# Redesigning a nanobody against a plasmid stabilization system protein

The target is a plasmid stabilization system protein from Planctomycetaceae.

Target sequence: MARIILTAAAKNDLATIWSYIANDNPTAADKLLAQIDATFDLIRKSSDIGFSVENISPGLRCKPVKRNYLIFYKVSDSDIYIVHVLHAARDYERLFPS

Starting nanobody, numbered sequentially along its chain: DVQLVESGGGLVHPGGSLRLSCAASGRTFSDYFMGWFRQAPGKDREFVAAISSSGGNTYYADSVQGRFTISRDNDKNSVYLQMNSLKPEDTAVYYCAALLFADSTSGGILRKYWGRGTQVTVSS

Modelled complex:
Amino acid sequence: MARIILTAAAKNDLATIWSYIANDNPTAADKLLAQIDATFDLIRKSSDIGFSVENISPGLRCKPVKRNYLIFYKVSDSDIYIVHVLHAARDYERLFPS
Amino acid sequence: DVQLVESGGGLVHPGGSLRLSCAASGRTFSDYFMGWFRQAPGKDREFVAAISSSGGNTYYADSVQGRFTISRDNDKNSVYLQMNSLKPEDTAVYYCAALLFADSTSGGILRKYWGRGTQVTVSS
């Protein structure tokens, strides 16, 4: 059965999101994290629901979430590696090595 | 599951310092993102500070930036909040929080845990 595996970078991204939103509204921060977690489960069940973004990094896929956040992930050996979770307004392409 | 126990609260005069501790019991503490929140009587819960699982990244509410320092000791399963230059506005119950990032085949990989709180009172 496929697993969702959070990279260290993705864990730091989630912590940044939690902290940033919680500074203003802790309940909204919790709701967004819950929505992101639910979207990880959707990706686990069907890894092709995100876009391919090969132009950023080989094998990379992207699934949008509420509040203009993007989940970046790769599939390896049937497991789903969450590599980043970032706001769409960021210059995120510079975060992915070739 | 994790249990969180805060300590180090108390009464202090304005300008004083306190150090809060939060001891976590559970499996791997190093997987947890840790934070502090506070709630004054009649007010909503407010974010104070957070620290990444590795300790490499720290985050602070604007109201405490430069006065409070969060740190962690993964060997002791503990997170700390050094509070300097305390003001009456810092009076609150302070809560430790943990966010667990666990790998899972079934979903539900984010878990959030709260401590019972410790009282901090800043008064003349």
């Amino acid at each position: 059965m496929a697993r969702i595996i959070l990279t260290a970078a993705a864990k730091n991204d989630l912590a940044t999101i939690w902290s940033y939103i919680a500074n203003d509204n802790p309940t909204a921060a919790d709701k967004l994290l819950a929505q992101i977690d639910a979207t990880f489960d959707l990706i686990r069940k069907s890894s092709d629901i995100g876009f391919s973004v090969e132009n950023i990094s080989p094998g990379l896929r992207c699934k949008p979430v509420k509040r203009n956040y993007l989940i970046f992930y790769k599939v390896s050996d049937s497991d789903i590696y969450i590599v980043h979770v970032l706001h769409a307004a960021r210059d995120y392409e510079r975060l992915f090595p070739s | 599951d994790v249990q969180l126990v805060e300590s180090g609260g108390g009464l202090v005069h304005p300008g004083g310092s306190l150090r809060l501790s939060c001891a976590a019991s559970g499996r791997t503490f190093s997987d947890y993102f840790m934070g502090w929140f506070r709630q004054a009587p009649g007010k909503d819960r407010e974010f104070v500070a957070a620290i990444s699982s590795s300790g490499g990244n720290t985050y602070y509410a604007d109201s405490v930036q430069g006065r409070f320092t969060i740190s962690r000791d993964n060997d002791k399963n503990s997170v700390y909040l050094q509070m300097n230059s305390l003001k009456p506005e810092d009076t609150a119950v302070y809560y430790c929080a943990a966010l667990l990032f666990a790998d899972s085949t079934s979903g539900g990989i984010l878990r959030k845990y709260w401590g019972r709180g410790t009282q901090v009172t800043v008064s003349s």

All structures and binding outcomes here are computed by a prediction model rather than measured.

## Trial 1

Problem: How does the binder fare with threonine in place of Asn57 in CDR2 and methionine in place of Leu110 in CDR3?

Solution: Predicted binding is about the same, so the starting design remains the running best. Methionine keeps leucine's packing against target Leu33 and Asp37 and also reaches Leu14 and Ile36, while threonine drops a glancing contact with target Asn12.

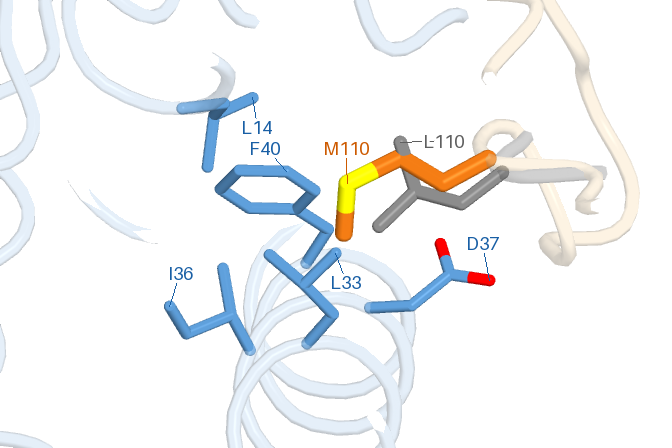
Methionine (orange) in place of Leu110 (gray), with target Leu14, Leu33, Ile36 and Asp37 in blue. Each close-up shows one of several predicted models, with close polar atoms joined by dashes; the discussion ignores those that don't recur across predictions.

## Trial 2

Problem: What happens with lysine in place of Phe101 in CDR3?

Solution: The variant is less likely to bind, by the model, and cannot be placed reliably. Phenylalanine rests against target Leu6, Lys11 and Leu14, where lysine would probably bury a positive charge near another.

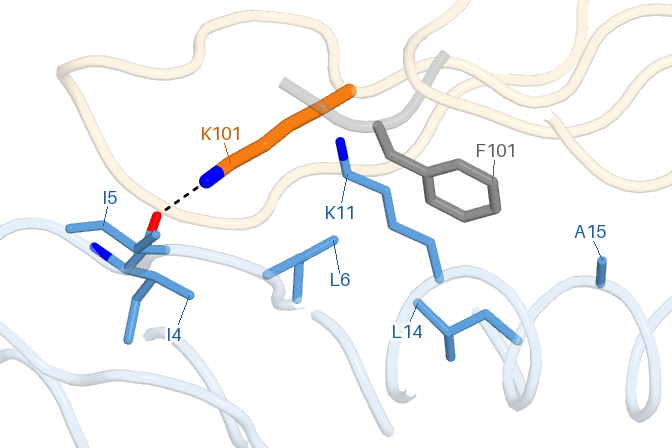
Lysine in place of Phe101, with target Leu6, Lys11 and Leu14.

## Trial 3

Problem: What does threonine in place of Ser104 do in CDR3?

Solution: Predicted binding weakens, and the pose becomes uncertain. Serine's backbone hydrogen-bonds to the backbone of target Ile4, a pairing that a branched side chain may disturb.

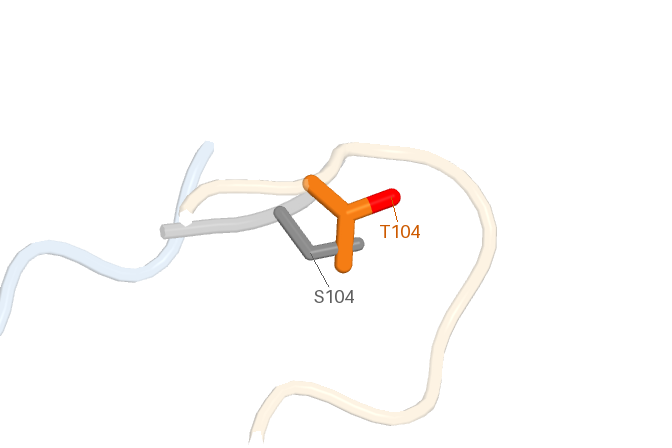
Threonine in place of Ser104, with no target residue close enough to draw.

## Trial 4

Problem: What follows from asparagine in place of Asp31 in CDR1 and proline in place of Asn57 in CDR2?

Solution: The modelled interface holds level, and neither replacement is kept. Position 31 has no lasting contact either way. Proline gives up the faint touch on target Asn12, while binder Leu110 picks up target Leu14.

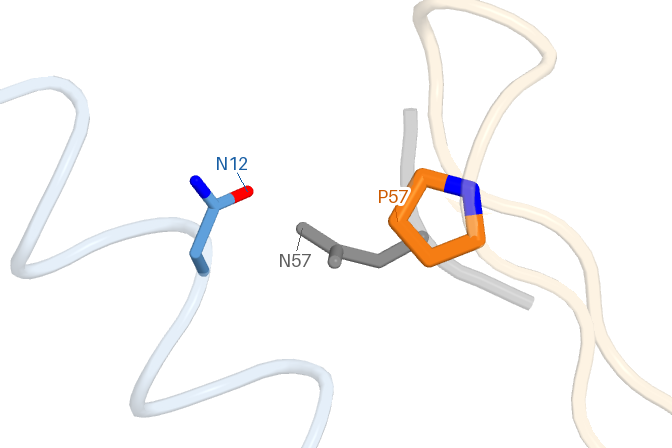
Proline in place of Asn57, with target Asn12.

## Trial 5

Problem: What about glycine in place of Asp31 in CDR1?

Solution: The variant is predicted to bind more weakly, with no dependable pose. Contacts do not explain this, since aspartate makes no steady one. Glycine may leave the loop too flexible.

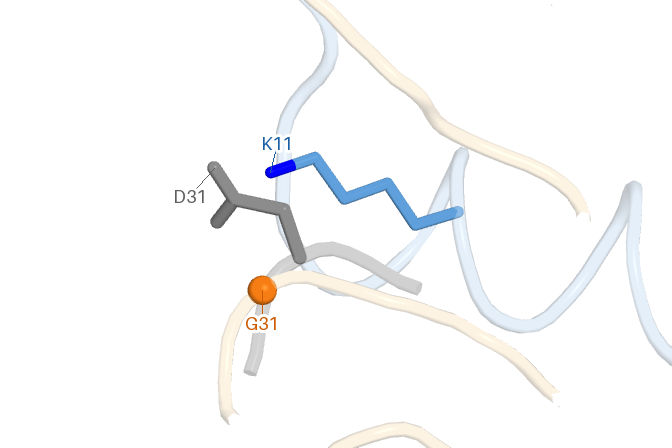
Glycine in place of Asp31, with target Lys11.

## Trial 6

Problem: How does CDR3 take phenylalanine in place of Ser104 and serine in place of Gly107?

Solution: The modelled interface deteriorates, leaving the binder's placement uncertain. Originally, Ser104 pairs with target Ile4 and Gly107 grazes target Asp41 and Arg44. Added bulk at either position could distort the loop.

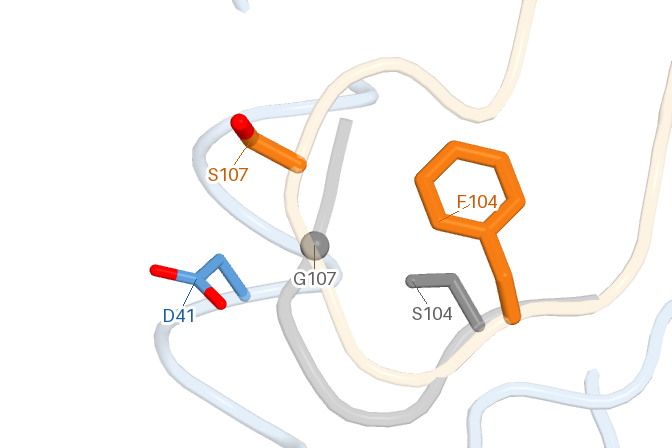
Phenylalanine in place of Ser104 and serine in place of Gly107, with target Asp41.

## Trial 7

Problem: What happens with tyrosine in place of Ile109 in CDR3?

Solution: The variant is predicted to bind more tightly and becomes the running best. Tyrosine loses target Leu6 but keeps Ile4, Phe40 and the backbone hydrogen bond to Asp37. It adds packing on target Asp37 and Asp41 and hydrogen bonds to Asp41 and Arg44, while binder Leu110 gains target Leu14, Ile36 and Phe40. A ring tipped with a hydroxyl seems to suit this hydrophobic patch and its charged rim.

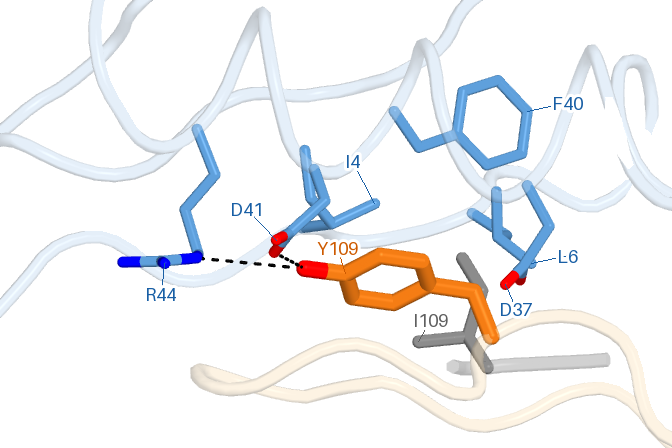
Tyrosine in place of Ile109, with target Ile4, Phe40, Asp41 and Arg44.

## Trial 8

Problem: What does glutamine in place of Asn57 do in CDR2?

Solution: Predicted binding is essentially unchanged, and asparagine stays. Both amides merely brush target Asn12, which suggests that this position contributes little.

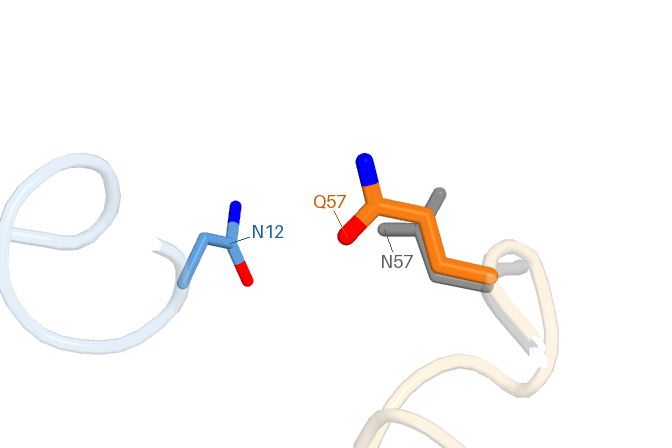
Glutamine in place of Asn57, with target Asn12.

## Trial 9

Problem: How does aspartate in place of Phe101 fare in CDR3?

Solution: The variant is far less likely to bind, by the model, and has no trustworthy pose. A short, charged side chain probably cannot substitute for the ring against target Leu6 and Leu14, even with target Lys11 nearby.

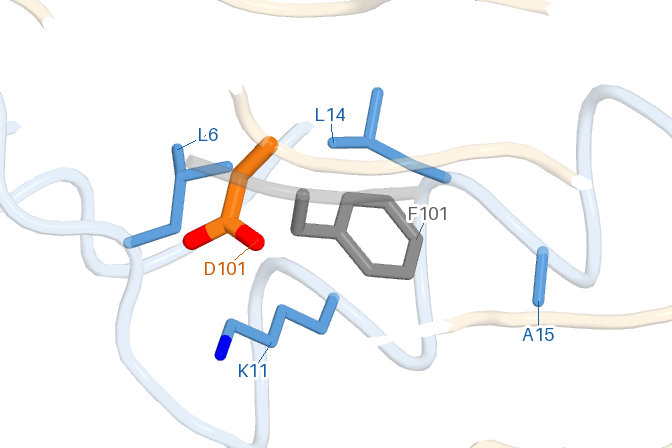
Aspartate in place of Phe101, with target Leu6, Lys11 and Leu14.

## Trial 10

Problem: What follows from serine in place of Leu99 in CDR3?

Solution: The modelled interface deteriorates. Leucine lies against target Trp18 and Leu33, whereas serine holds neither, probably being too small and polar. Binder Phe47 and Phe101 gain packing elsewhere, but Ala97 loses target Trp18 and Phe101 loses target Leu6.

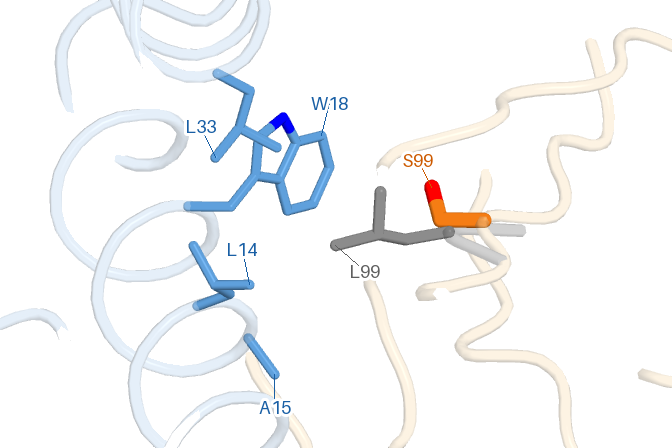
Serine in place of Leu99, with target Trp18 and Leu33.

## Trial 11

Problem: What about tyrosine in place of Leu110 in CDR3?

Solution: The variant is predicted to bind about as tightly, and leucine stays. Tyrosine retains target Leu33 but gives up Leu14, Ile36, Asp37 and Phe40, and packing around target Trp18 thins. A new hydrogen bond to target Asp30 may offset these losses.

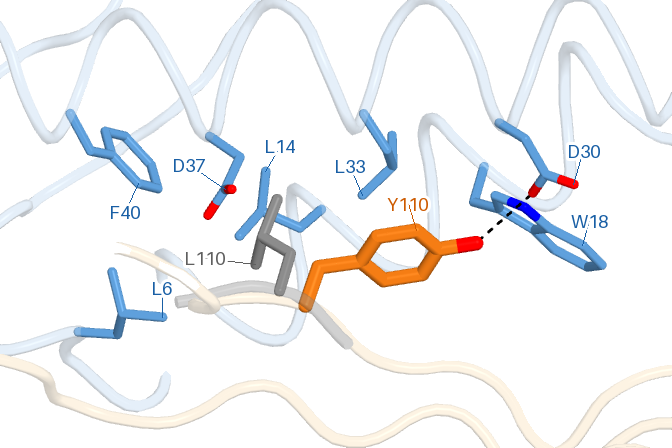
Tyrosine in place of Leu110, with target Asp30, Leu33 and Asp37.

## Trial 12

Problem: How does CDR3 take isoleucine in place of Gly108 and lysine in place of Leu110?

Solution: Predicted binding is much weaker, and no reliable pose emerges. Glycine only skims target Asp37, but leucine nestles among target Leu14, Leu33, Ile36 and Phe40. Burying a charge there is plausibly costly, though isoleucine could also strain the loop.

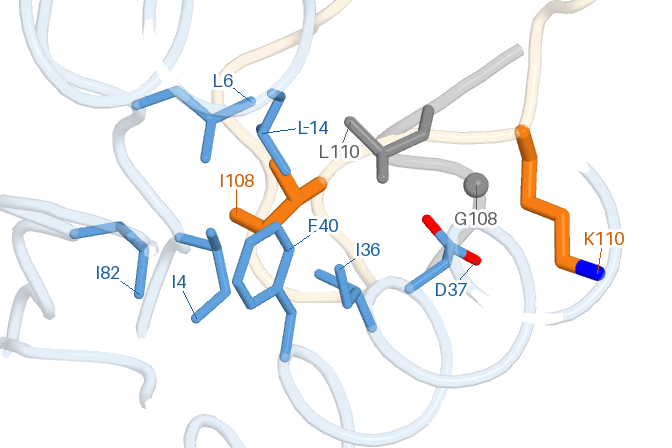
Isoleucine in place of Gly108 and lysine in place of Leu110, laid onto the earlier design's pose, with target Leu14, Asp37 and Phe40.

## Trial 13

Problem: What happens in CDR3 with tyrosine in place of Phe101 and asparagine in place of Tyr109?

Solution: The variant is predicted to bind more weakly. The ring at 101 keeps target Leu6 but trades Lys11 and Leu14 for Ile4 and Phe40. Asparagine preserves only the backbone hydrogen bond to target Asp37. Losing Tyr109's other contacts probably matters, although neither replacement is tested alone.

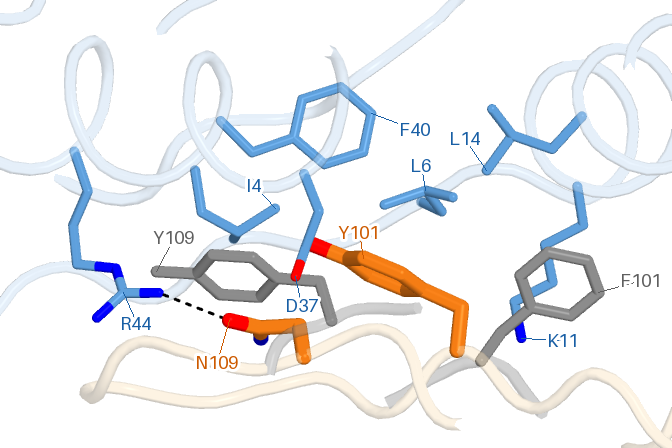
Tyrosine in place of Phe101 and asparagine in place of Tyr109, with target Ile4, Leu6, Asp37 and Phe40.

## Trial 14

Problem: What follows from threonine in place of Asp31 in CDR1 and phenylalanine in place of Ser104 in CDR3?

Solution: The modelled interface deteriorates sharply, and the pose is unresolved. Asp31 has no steady contact to lose, so disruption of Ser104's backbone pairing with target Ile4 is a likely cause. Trial 5, however, suggests that position 31 can matter too.

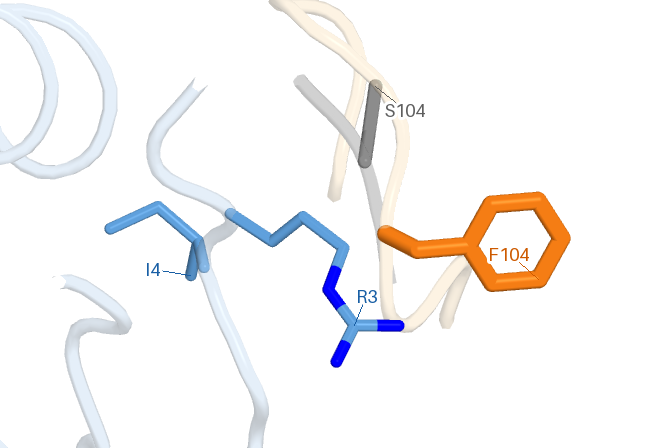
Phenylalanine in place of Ser104, with target Arg3 and Ile4.

## Trial 15

Problem: How does CDR3 take asparagine in place of Asp103 and aspartate in place of Thr105?

Solution: The variant is more likely to bind, by the model, and becomes the running best. Position 103 still touches target Ile5 and hydrogen-bonds to the backbone of Leu6. Position 105 loses target Met1 but keeps Arg3 and its backbone hydrogen bond to Arg44. Moving the negative charge toward these arginines may help, though the contacts alone do not explain the gain.

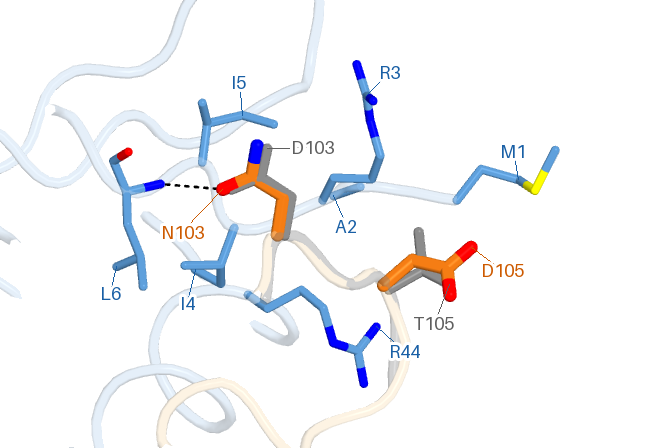
Asparagine in place of Asp103 and aspartate in place of Thr105, with target Arg3, Ile5, Leu6 and Arg44.

## Trial 16

Problem: What about isoleucine in place of Tyr59 in CDR2 and arginine in place of Leu110 in CDR3?

Solution: Predicted binding weakens. Isoleucine touches target Thr16 and Ser19 but lacks tyrosine's hydrogen bond to Thr16. Arginine forms a salt bridge with target Asp37 and a hydrogen bond to the backbone of Asp30, yet abandons Leu14, Ile36 and Phe40. Either loss could be responsible.

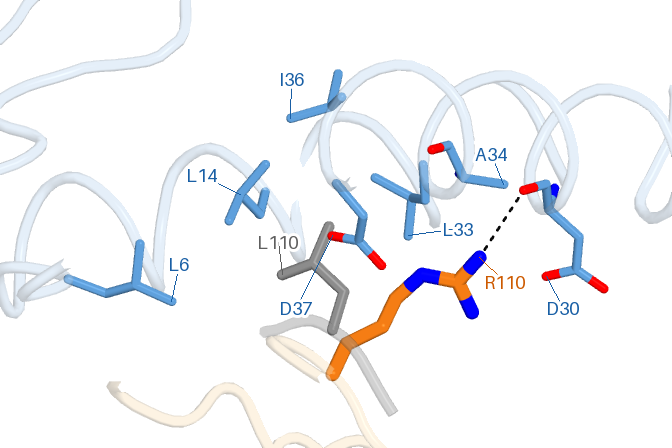
Arginine in place of Leu110, with target Leu14, Asp30, Leu33 and Asp37.

## Trial 17

Problem: What does threonine in place of Gly107 do in CDR3?

Solution: The modelled interface deteriorates. Glycine's light touch on target Asp41 disappears, binder Asn103 loses target Ile5 and Leu6, and binder Asp105 loses its hydrogen bond to target Arg44. Glycine may allow a turn that positions these neighbours.

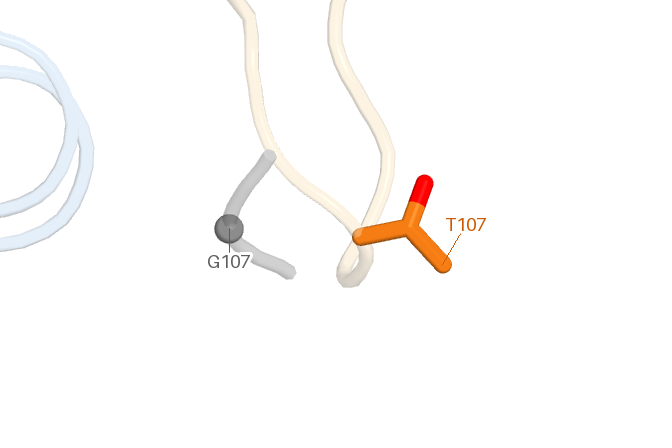
Threonine in place of Gly107, with the old binder laid onto the new pose and no target residue close enough to draw.

## Trial 18

Problem: How does methionine in place of Phe33 fare in CDR1?

Solution: The variant is predicted to bind more tightly and takes over as the running best. Both side chains lie against target Ala15 and Trp18, so the contacts leave the gain unexplained. Flexible methionine may fit the tryptophan more closely.

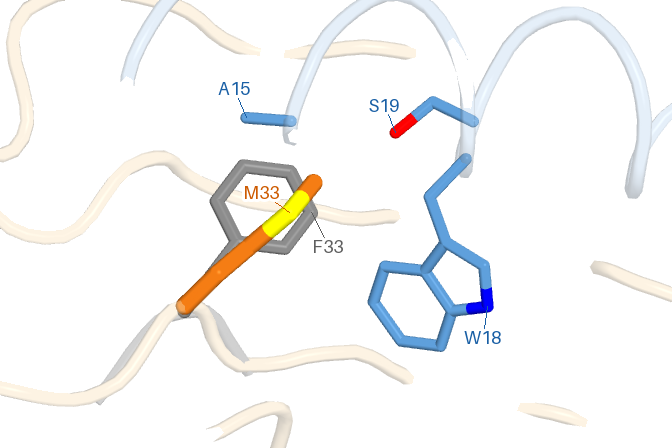
Methionine in place of Phe33, with target Ala15, Trp18 and Ser19.

## Trial 19

Problem: What happens in CDR3 with valine in place of Leu99 and proline in place of Gly108?

Solution: The modelled interface improves, and both replacements are kept. Valine retains target Trp18 but not Leu33, while proline, like glycine, grazes target Asp37. Binder Met33 gains target Leu14 and binder Ala50 gains target Trp18, although binder Tyr109 and Leu110 shed some packing. Valine may let its neighbours settle closer, or proline may stiffen the loop, but their effects cannot be separated.

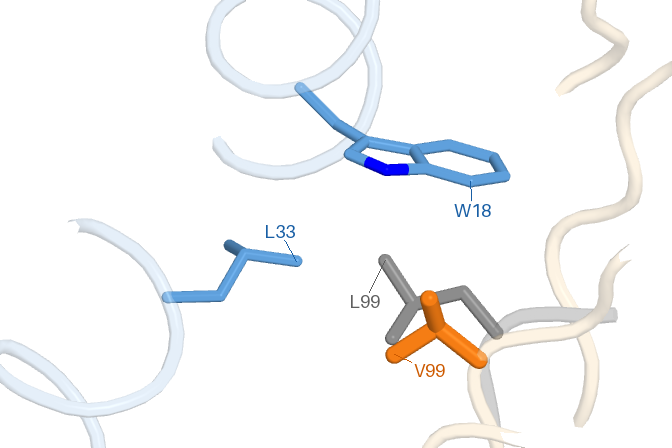
Valine in place of Leu99, with target Trp18 and Leu33.

## The final design

The overall best carries Met33, Val99, Asn103, Asp105, Pro108 and Tyr109, and is predicted to bind far more tightly than the starting nanobody.

Final sequence: DVQLVESGGGLVHPGGSLRLSCAASGRTFSDYMMGWFRQAPGKDREFVAAISSSGGNTYYADSVQGRFTISRDNDKNSVYLQMNSLKPEDTAVYYCAAVLFANSDSGPYLRKYWGRGTQVTVSS

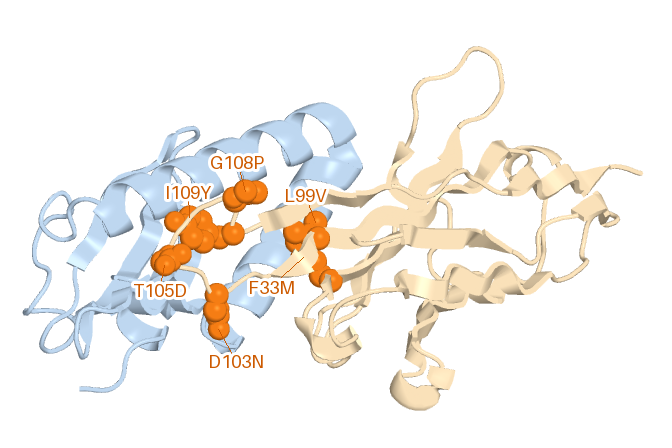
The final complex, with the target pale blue, the binder pale orange and the side chains that differ from the start as orange spheres.

## What this target wants from a binder

The predictions favor hydrophobic cover for target Trp18, supplied by binder Met33, Phe37, Ala50, Ala97 and Val99. Methionine is preferred to phenylalanine at 33, and a nonpolar side chain to serine at 99. Nearby, binder Phe47 rests on the target helix, Tyr59 hydrogen-bonds to target Thr16, and Lys112 forms a salt bridge with target Asp30, though none of these three is tested alone.

In CDR3, they favor phenylalanine at 101 against target Leu6 and Leu14, and tyrosine at 109 to span target Ile4 and Phe40 while hydrogen-bonding to Asp41 and Arg44. Binder position 110 suits a sizeable uncharged side chain, with leucine, methionine and tyrosine faring similarly.

They also favor preserving the stretch of CDR3 that pairs with the target's first strand, with small Ser104 and Gly107 alongside the Asn103 and Asp105 pair. Binder position 57 tolerates change without predicted gain. The changes to avoid, by the model, are charge at 101 and probably at 110, added bulk at 104 or 107, and glycine at 31.